The target is the B3 domain-containing protein At5g54067 from Brassicaceae, or possibly one domain of it.

Target sequence: MNYNDPLEPAMIITKVLSKSDIVGNVVLPKAEVMSVLTRMNVNDQDLLNGVEVQVDDIMEDDLYTVTLKVSGIDKPKYYFGTGWSTMKHSLDLSEGDVLKLYWSHLDNKFVVLNFQYSVLPLMIPV

Starting minibinder: QSFPKLNDEELFRYLQTLESKIEELEKEGEVLSEEELKLIFDTDYIIIVFHQAKKSKSPELREFAEKVKQKYKAFKKRQKEMRAALQ

Here is the predicted structure of the unmutated complex.
Amino acid sequence: MNYNDPLEPAMIITKVLSKSDIVGNVVLPKAEVMSVLTRMNVNDQDLLNGVEVQVDDIMEDDLYTVTLKVSGIDKPKYYFGTGWSTMKHSLDLSEGDVLKLYWSHLDNKFVVLNFQYSVLPLMIPV
Amino acid sequence: QSFPKLNDEELFRYLQTLESKIEELEKEGEVLSEEELKLIFDTDYIIIVFHQAKKSKSPELREFAEKVKQKYKAFKKRQKEMRAALQ
Repeated sequence: MNYNDPLEPAMIITKVLSKSDIVGNVVLPKAEVMSVLTRMNVNDQDLLNGVEVQVDDIMEDDLYTVTLKVSGIDKPKYYFGTGWSTMKHSLDLSEGDVLKLYWSHLDNKFVVLNFQYSVLPLMIPV
Repeated sequence: QSFPKLNDEELFRYLQTLESKIEELEKEGEVLSEEELKLIFDTDYIIIVFHQAKKSKSPELREFAEKVKQKYKAFKKRQKEMRAALQ
């Protein structure tokens, strides 16, 4: 374990945004969310009601509040509900963009990483 | 992909190096592709450096980090504008 590293790989969520993520709520990768939840001390039952989290865009000095939710117990989908529409618009996110979030356990917030570097593996929509 | 925690001296040195690189590229006036910028600048690391410097108890470091952040943002904006003008 690296004592001088406040950031761990298990604290990153990366999503290549689909059309449905842009039109509706963003669905987050289950394995990455579950790893972050361990660090957040929240469980699926908390997420059924929704857990407000902050998302800090260090580069633009914007702070968003979104609700992290789960759609159910049997085949859970983890997503941002309330607040996602404002965040995606302010960040000018489109289908194919990469949303990369780092959970800072010391600050209890996500930090937005690298939105615009990833080359899409598929055709870029217009 | 672990990001090391830097002390104030390390943060200051990194920010000075970043500022110097930006100034060098601005002086040269070259238009760089996104791939070339990606090879020169590790953007995730830079964001984490700004994040850590923002939390510093040193007002001097916090002020310097904000200055360098604004230079970095302006540089990337100008690069994007110059690329668009060439296309």

All structures and effects described here come from computation, not experiment.

The first step changes the binder with K69R, which ranks worse, so the starting design remains the reference. Lys69, in helix 4, hydrogen bonds to the backbone of the target's Ile58, packs against its Met59 and forms a salt bridge with its Asp61. Arginine adds a hydrogen bond to the Met59 backbone, but the pose shifts and the salt bridge goes. The charge is unchanged, so lysine's geometry probably suits this acidic loop better.

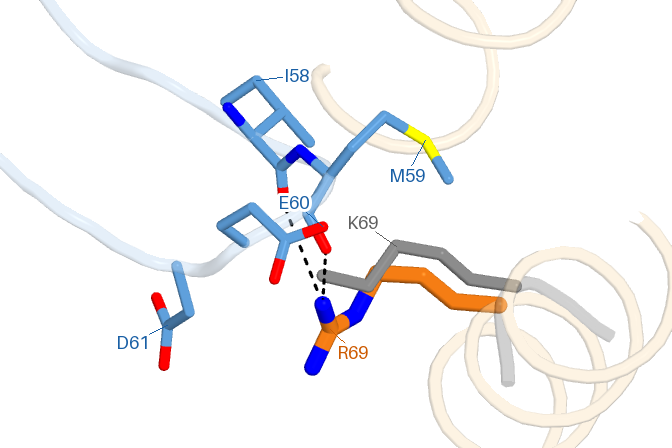
K69R beside the target's Ile58, Met59, Glu60 and Asp61, with the old side chain gray, the new one orange and target residues blue. Only one of the repeated predictions is pictured each time, with dashes for its possible hydrogen bonds; the discussion ignores those that don't recur across predictions.

Step 2 combines F3Y, K5E and K73Q and is predicted to destabilize the complex. In the binder's N-terminal loop, Phe3 rests on the target's Leu113, whereas tyrosine rests on Ile12; position 5 only grazes the target either way. Gln73 in helix 4 keeps the contacts with the target's Met59 but, being neutral, cannot keep the salt bridge to Glu60. Either loss could matter.

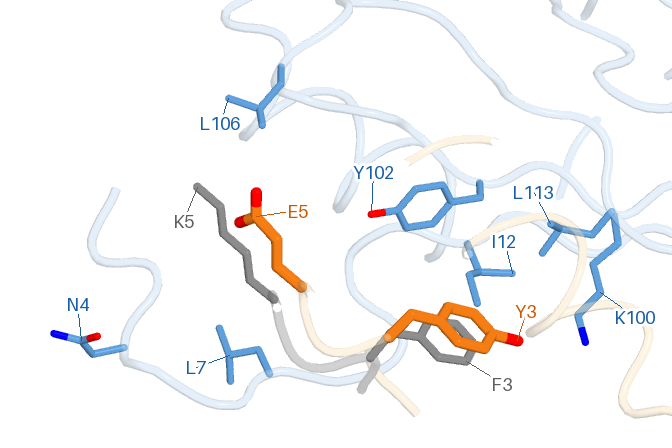
F3Y and K5E, with target residues including Ile12, Leu106 and Leu113.

Q1L, I48S and Y72F come next, and together they rank worse. The binder's first residue leaves the target's Ile12, the small, polar Ser48 in helix 3 no longer reaches its Leu113, and Phe72 in helix 4 only brushes the Met59 that tyrosine packed against. Lost packing is a plausible cause, though no single change can be blamed.

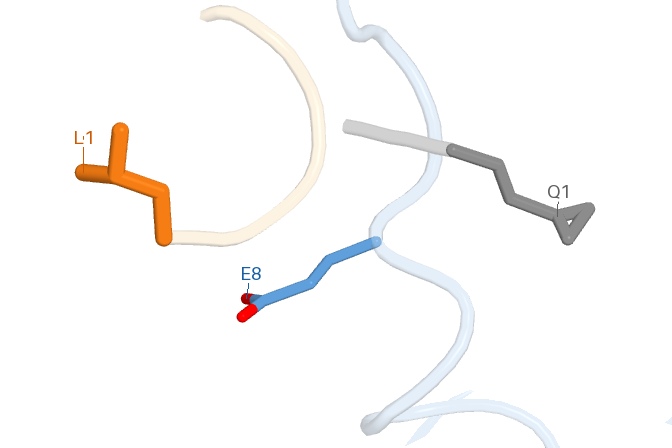
Q1L near the target's Glu8, with the old binder laid onto the new pose.

Step 4 tries S2N, E35R and K69R. The design ranks worse and has no reliable pose, so its contacts cannot be read. The binder's Ser2 and Glu35 had little or no contact to lose, while K69R has already ranked worse by itself.

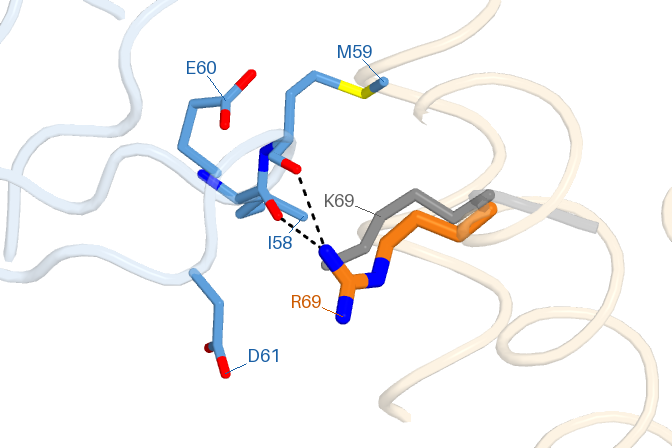
K69R with the target's Ile58, Met59, Glu60 and Asp61.

Step 5, H51Y, is predicted to stabilize the complex and becomes the reference. His51, in the binder's helix 3, packs against the target's Ile58 and Val111 and hydrogen bonds to Asp107. Tyrosine keeps all of this, also packs against Ser104 and Lys109, and adds a hydrogen bond to Ser104. A longer aromatic side chain with a hydroxyl tip seems well matched to a site that mixes nonpolar surface with polar partners.

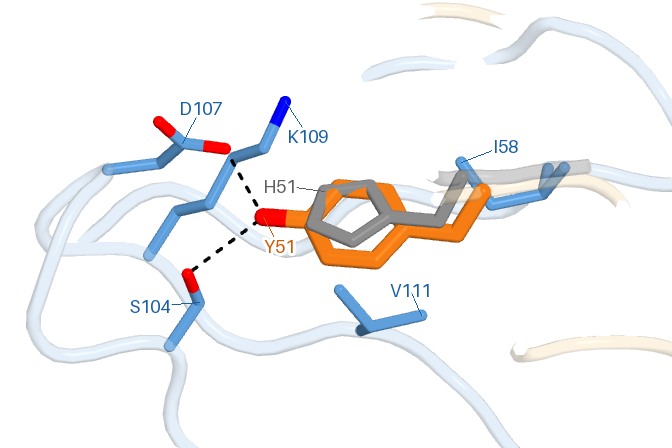
H51Y among the target's Ile58, Ser104, Asp107, Lys109 and Val111.

With Q1S, S2K and K38N in step 6, the ranking is essentially unchanged and the reference stays. In the current pose, the binder's Gln1 and Ser2 only skim the target's N-terminal region, and Lys38 in helix 2 skims its Tyr117 and Ser118. The replacements are just as loosely engaged, so there appears to be little at stake.

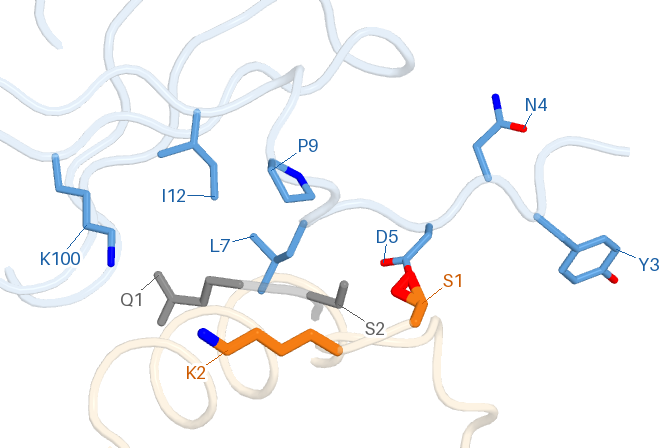
S2K and Q1S near target residues including Asp5, Leu7, Pro9 and Ile12.

Step 7 makes T43F, which ranks better and is carried forward. Thr43, in helix 3, hardly reaches the target's Asn114. Phenylalanine packs against the target's Gln116 and hydrogen bonds to it through its own backbone, and in the shifted pose the binder's Ile47 gains packing on Asn114. The larger side chain probably helps by extending the interface along the target's C-terminal loop.

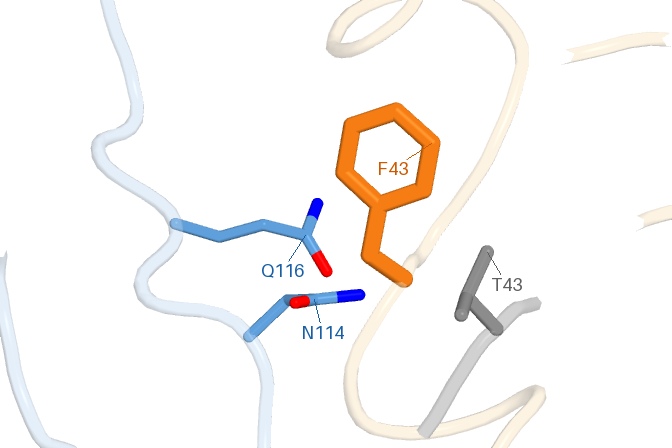
T43F beside the target's Asn114 and Gln116.

S2N alone, in step 8, leaves the predicted stability about where it was and is not kept. The binder's Ser2 packs against the target's Pro9, while asparagine only grazes Glu8. Phe43 also loses its packing on the target's Gln116, which suggests that neither contact is essential.

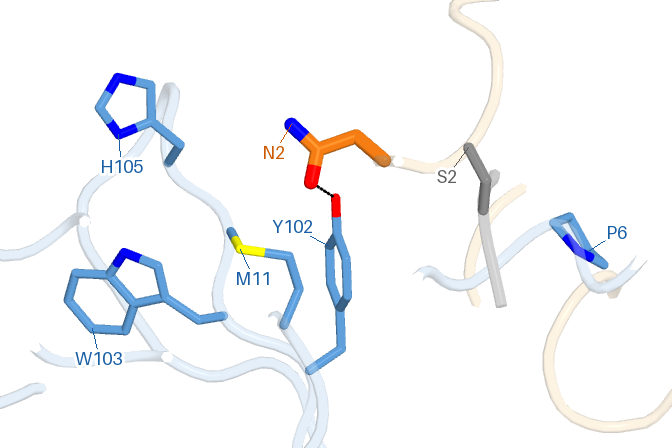
S2N with the old binder laid onto the new pose, showing the target's Pro6, Met11, Tyr102, Trp103 and His105.

Step 9 is E10Q, and it ranks worse. Neither side chain at this position in helix 1 makes steady contact with the target, so the contacts offer no explanation.

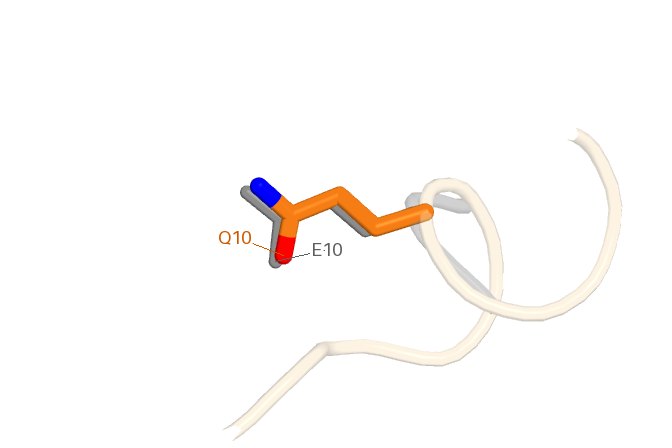
E10Q, with no target residue close enough to draw.

Y51E, in step 10, is predicted to destabilize the complex severely. Glutamate still touches the target's Ile58, but loses tyrosine's hydrogen bonds and its packing on Ser104, Lys109 and Val111, and puts a negative charge beside Asp107. The pose shifts, and the binder's Phe3 and Ile48 both leave the target's Leu113. Charge repulsion and the missing ring probably both contribute, since histidine and tyrosine each offer a ring and a hydrogen bond donor.

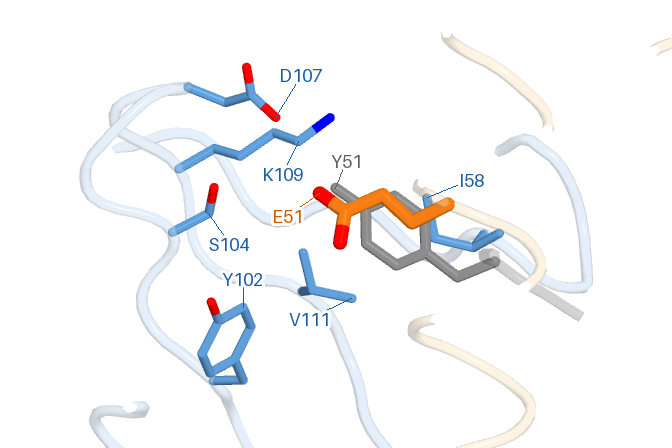
Y51E with target residues including Ile58, Ser104, Asp107 and Val111.

Step 11 brings together E10Q, R13E and K76M, ranks better, and becomes the reference with all three changes. Positions 10 and 13 in helix 1 have no steady target contact before or after. In helix 4, Lys76 barely reaches the target's Asn114, whereas Met76 packs against its Tyr117. The binder's Glu34 and Phe43 also settle onto Tyr117, while packing is lost between Phe43 and the target's Gln116 and between Asp44 and the target's Lys100. A flexible, nonpolar methionine suits an aromatic neighbor, so this cluster is a plausible source of the gain, but K76M is not tested alone.

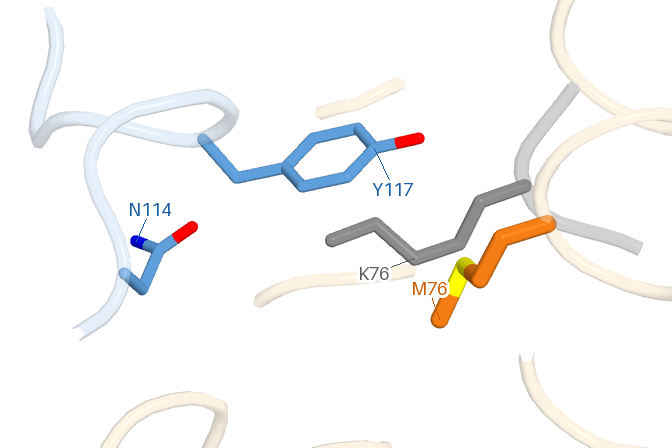
K76M beside the target's Asn114 and Tyr117.

The combination of S2N, F3Y and K80A in step 12 ranks worse. The binder's Phe3 now packs against the target's Ile12, Tyr102 and Leu113, and tyrosine loses Leu113. Asn2 and, in helix 4, Ala80 make only glancing contacts. The shifted pose also takes the binder's Glu34 and Phe43 off the target's Tyr117, so the cost may be spread across both patches.

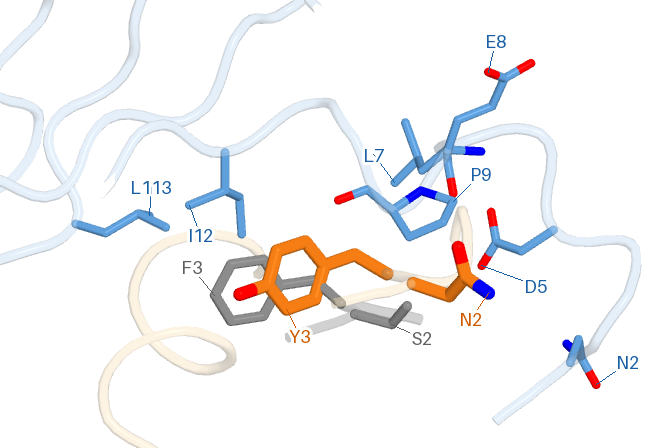
F3Y and S2N near target residues including Leu7, Pro9, Ile12 and Leu113.

In step 13, Q52H is predicted to destabilize the complex. Neither residue at this helix 3 position holds a steady target contact, yet the pose moves: the binder's Phe3 leaves the target's Tyr102, Glu34 leaves Tyr117 and Phe43 leaves Asn114, with new packing on the target's Lys100 and Leu7. Any effect is presumably indirect.

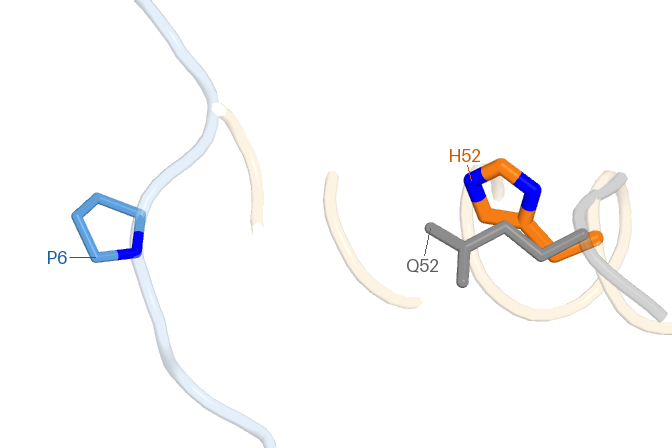
Q52H near the target's Pro6.

Step 14 introduces K5Y, D44W and I48L, and the design ranks far worse. Asp44, in helix 3, forms a salt bridge with the target's Lys100 and a hydrogen bond to its Asn114 backbone. Tryptophan packs against Lys100 and Leu113 but supplies neither polar interaction. Leu48 keeps isoleucine's packing and adds the target's Leu7, while Tyr5 trades packing on Leu7 for a backbone hydrogen bond to the target's Asp5. Losing the aspartate is the likeliest problem, although this step does not isolate it.

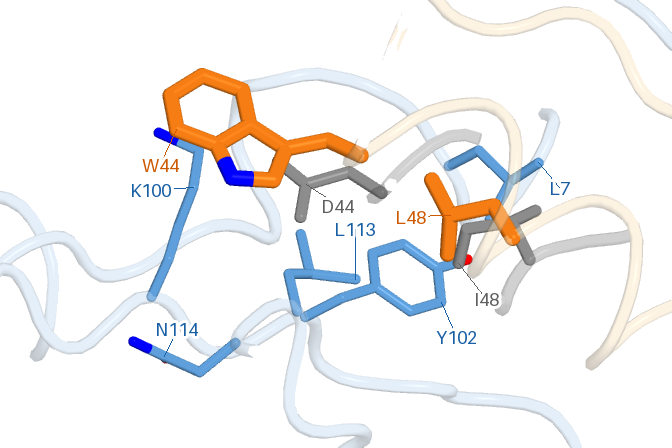
D44W and I48L with the target's Leu7, Lys100, Tyr102, Leu113 and Asn114.

For K38N, I47F and K73F in step 15, the predicted destabilization is large, and no trustworthy pose emerges. All three replace interface residues. In the reference, Lys38 lies against the target's Tyr117, Ile47 sits among its Met59, Leu113 and Asn114, and Lys73 binds its Met59 backbone and Glu60. Phenylalanine cannot form that salt bridge and may crowd position 47, but the new contacts are unknown.

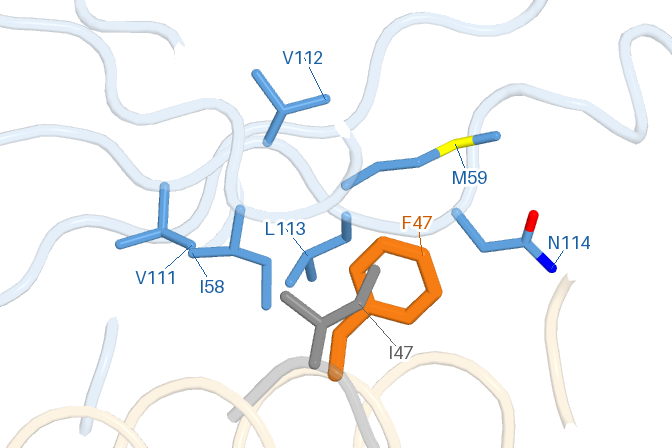
I47F among target residues including Met59, Leu113 and Asn114.

Step 16, with E35I, F43T and M76F, ranks worse. Position 35 in helix 2 stays out of contact, and Phe76 keeps the target's Tyr117 while adding Phe115. Threonine at 43 gives up the packing on the target's Asn114 and Tyr117, and the binder's Asp44 and Ile47 lose contacts with Asn114 too. This agrees with the earlier gain from T43F and leaves the merit of Phe76 open.

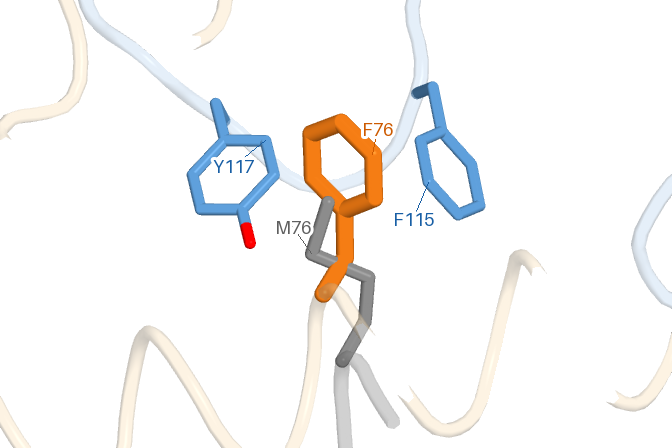
M76F beside the target's Phe115 and Tyr117.

L32Y, in step 17, ranks below the reference. This binder loop position has no steady target contact with either side chain. Elsewhere, the binder's Phe43 and Asp44 lose their packing and hydrogen bond, respectively, with the target's Asn114, though the contacts do not show why.

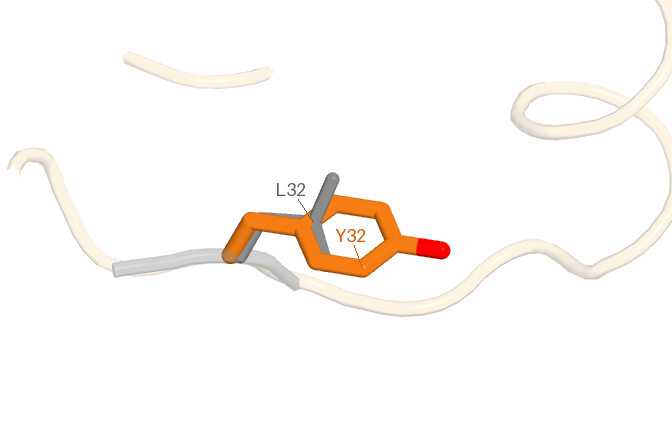
L32Y with the old binder laid onto the new pose and no target residue close enough to draw.

Step 18 tries S2W, P4M and I47W and is predicted to destabilize the complex strongly. The new residues at 2 and 4 only graze the target. Trp47 keeps isoleucine's partners and adds the target's Ile58 and Val112, including a hydrogen bond to the Val112 backbone. However, the pose shifts, the binder's Asp44 loses its hydrogen bond to the target's Asn114, Met76 leaves Tyr117 and Phe3 leaves Tyr102. A bulky residue here may gain local contacts while displacing the surrounding interface.

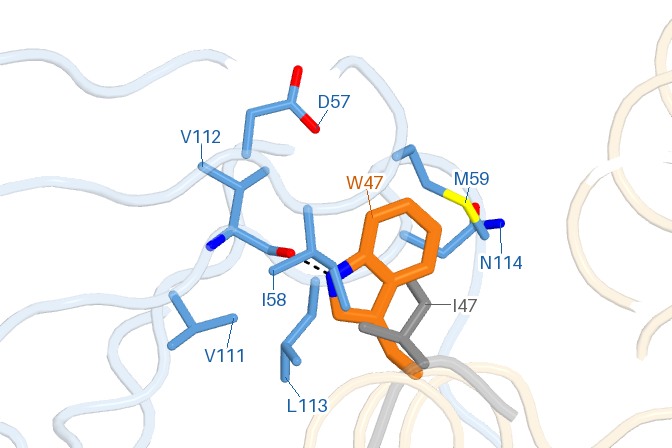
I47W among target residues including Ile58, Met59, Val112, Leu113 and Asn114.

Step 19 tests F3Y by itself, and it ranks worse. Phenylalanine packs against the target's Ile12, Tyr102 and Leu113, whereas tyrosine merely brushes Leu7 and Ile12. Every design with Tyr3 loses its contact with Leu113, suggesting that the extra hydroxyl fits poorly in this largely nonpolar patch.

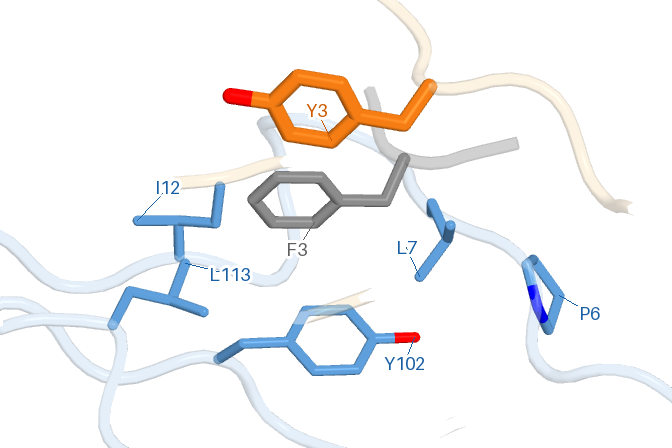
F3Y with the target's Pro6, Leu7, Ile12, Tyr102 and Leu113.

The best design overall is the one from step 11, carrying E10Q, R13E, T43F, H51Y and K76M. It ranks far better than the start, and its interface is predicted with confidence.

Final sequence: QSFPKLNDEQLFEYLQTLESKIEELEKEGEVLSEEELKLIFDFDYIIIVFYQAKKSKSPELREFAEKVKQKYKAFMKRQKEMRAALQ

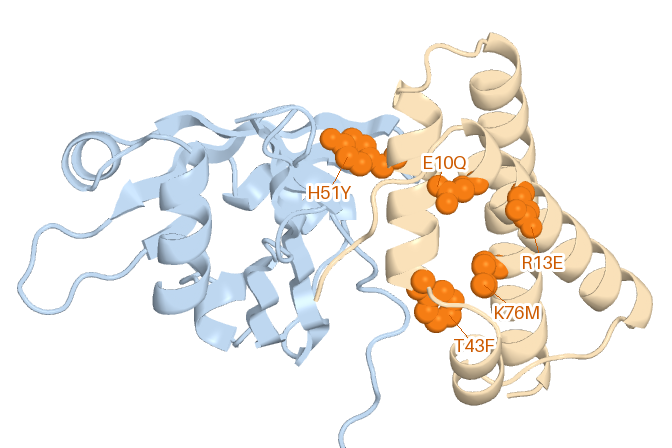
The final complex, with the target pale blue, the binder pale orange and the changed side chains as orange spheres.

For this target, the predictions favor a nonpolar center bordered by matched charges. The binder's Ile47, Ile48, Phe50 and Tyr72 cover the target's Met59 and Leu113, with Phe3 spanning Ile12, Tyr102 and Leu113. The best-supported choices are tyrosine at 51, which packs and hydrogen bonds near the target's Ser104 and Asp107, and phenylalanine at 43 and 3. Phe43 and Met76, along with Glu34, Leu37 and Lys38, gather around the target's Tyr117, though the evidence for methionine comes from a combined change.

Around that center, the models favor aspartate at 44 for the target's Lys100, and lysines at 54, 55, 69 and 73 for its acidic Glu60, Asp61 and Asp107; of these, only Lys69 is tested alone. They disfavor glutamate at 51, tyrosine at 3 and arginine at 69. Less certainly, since other changes came with them, they also disfavor large aromatics at 44 or 47, serine at 48 and removing the charge at 73.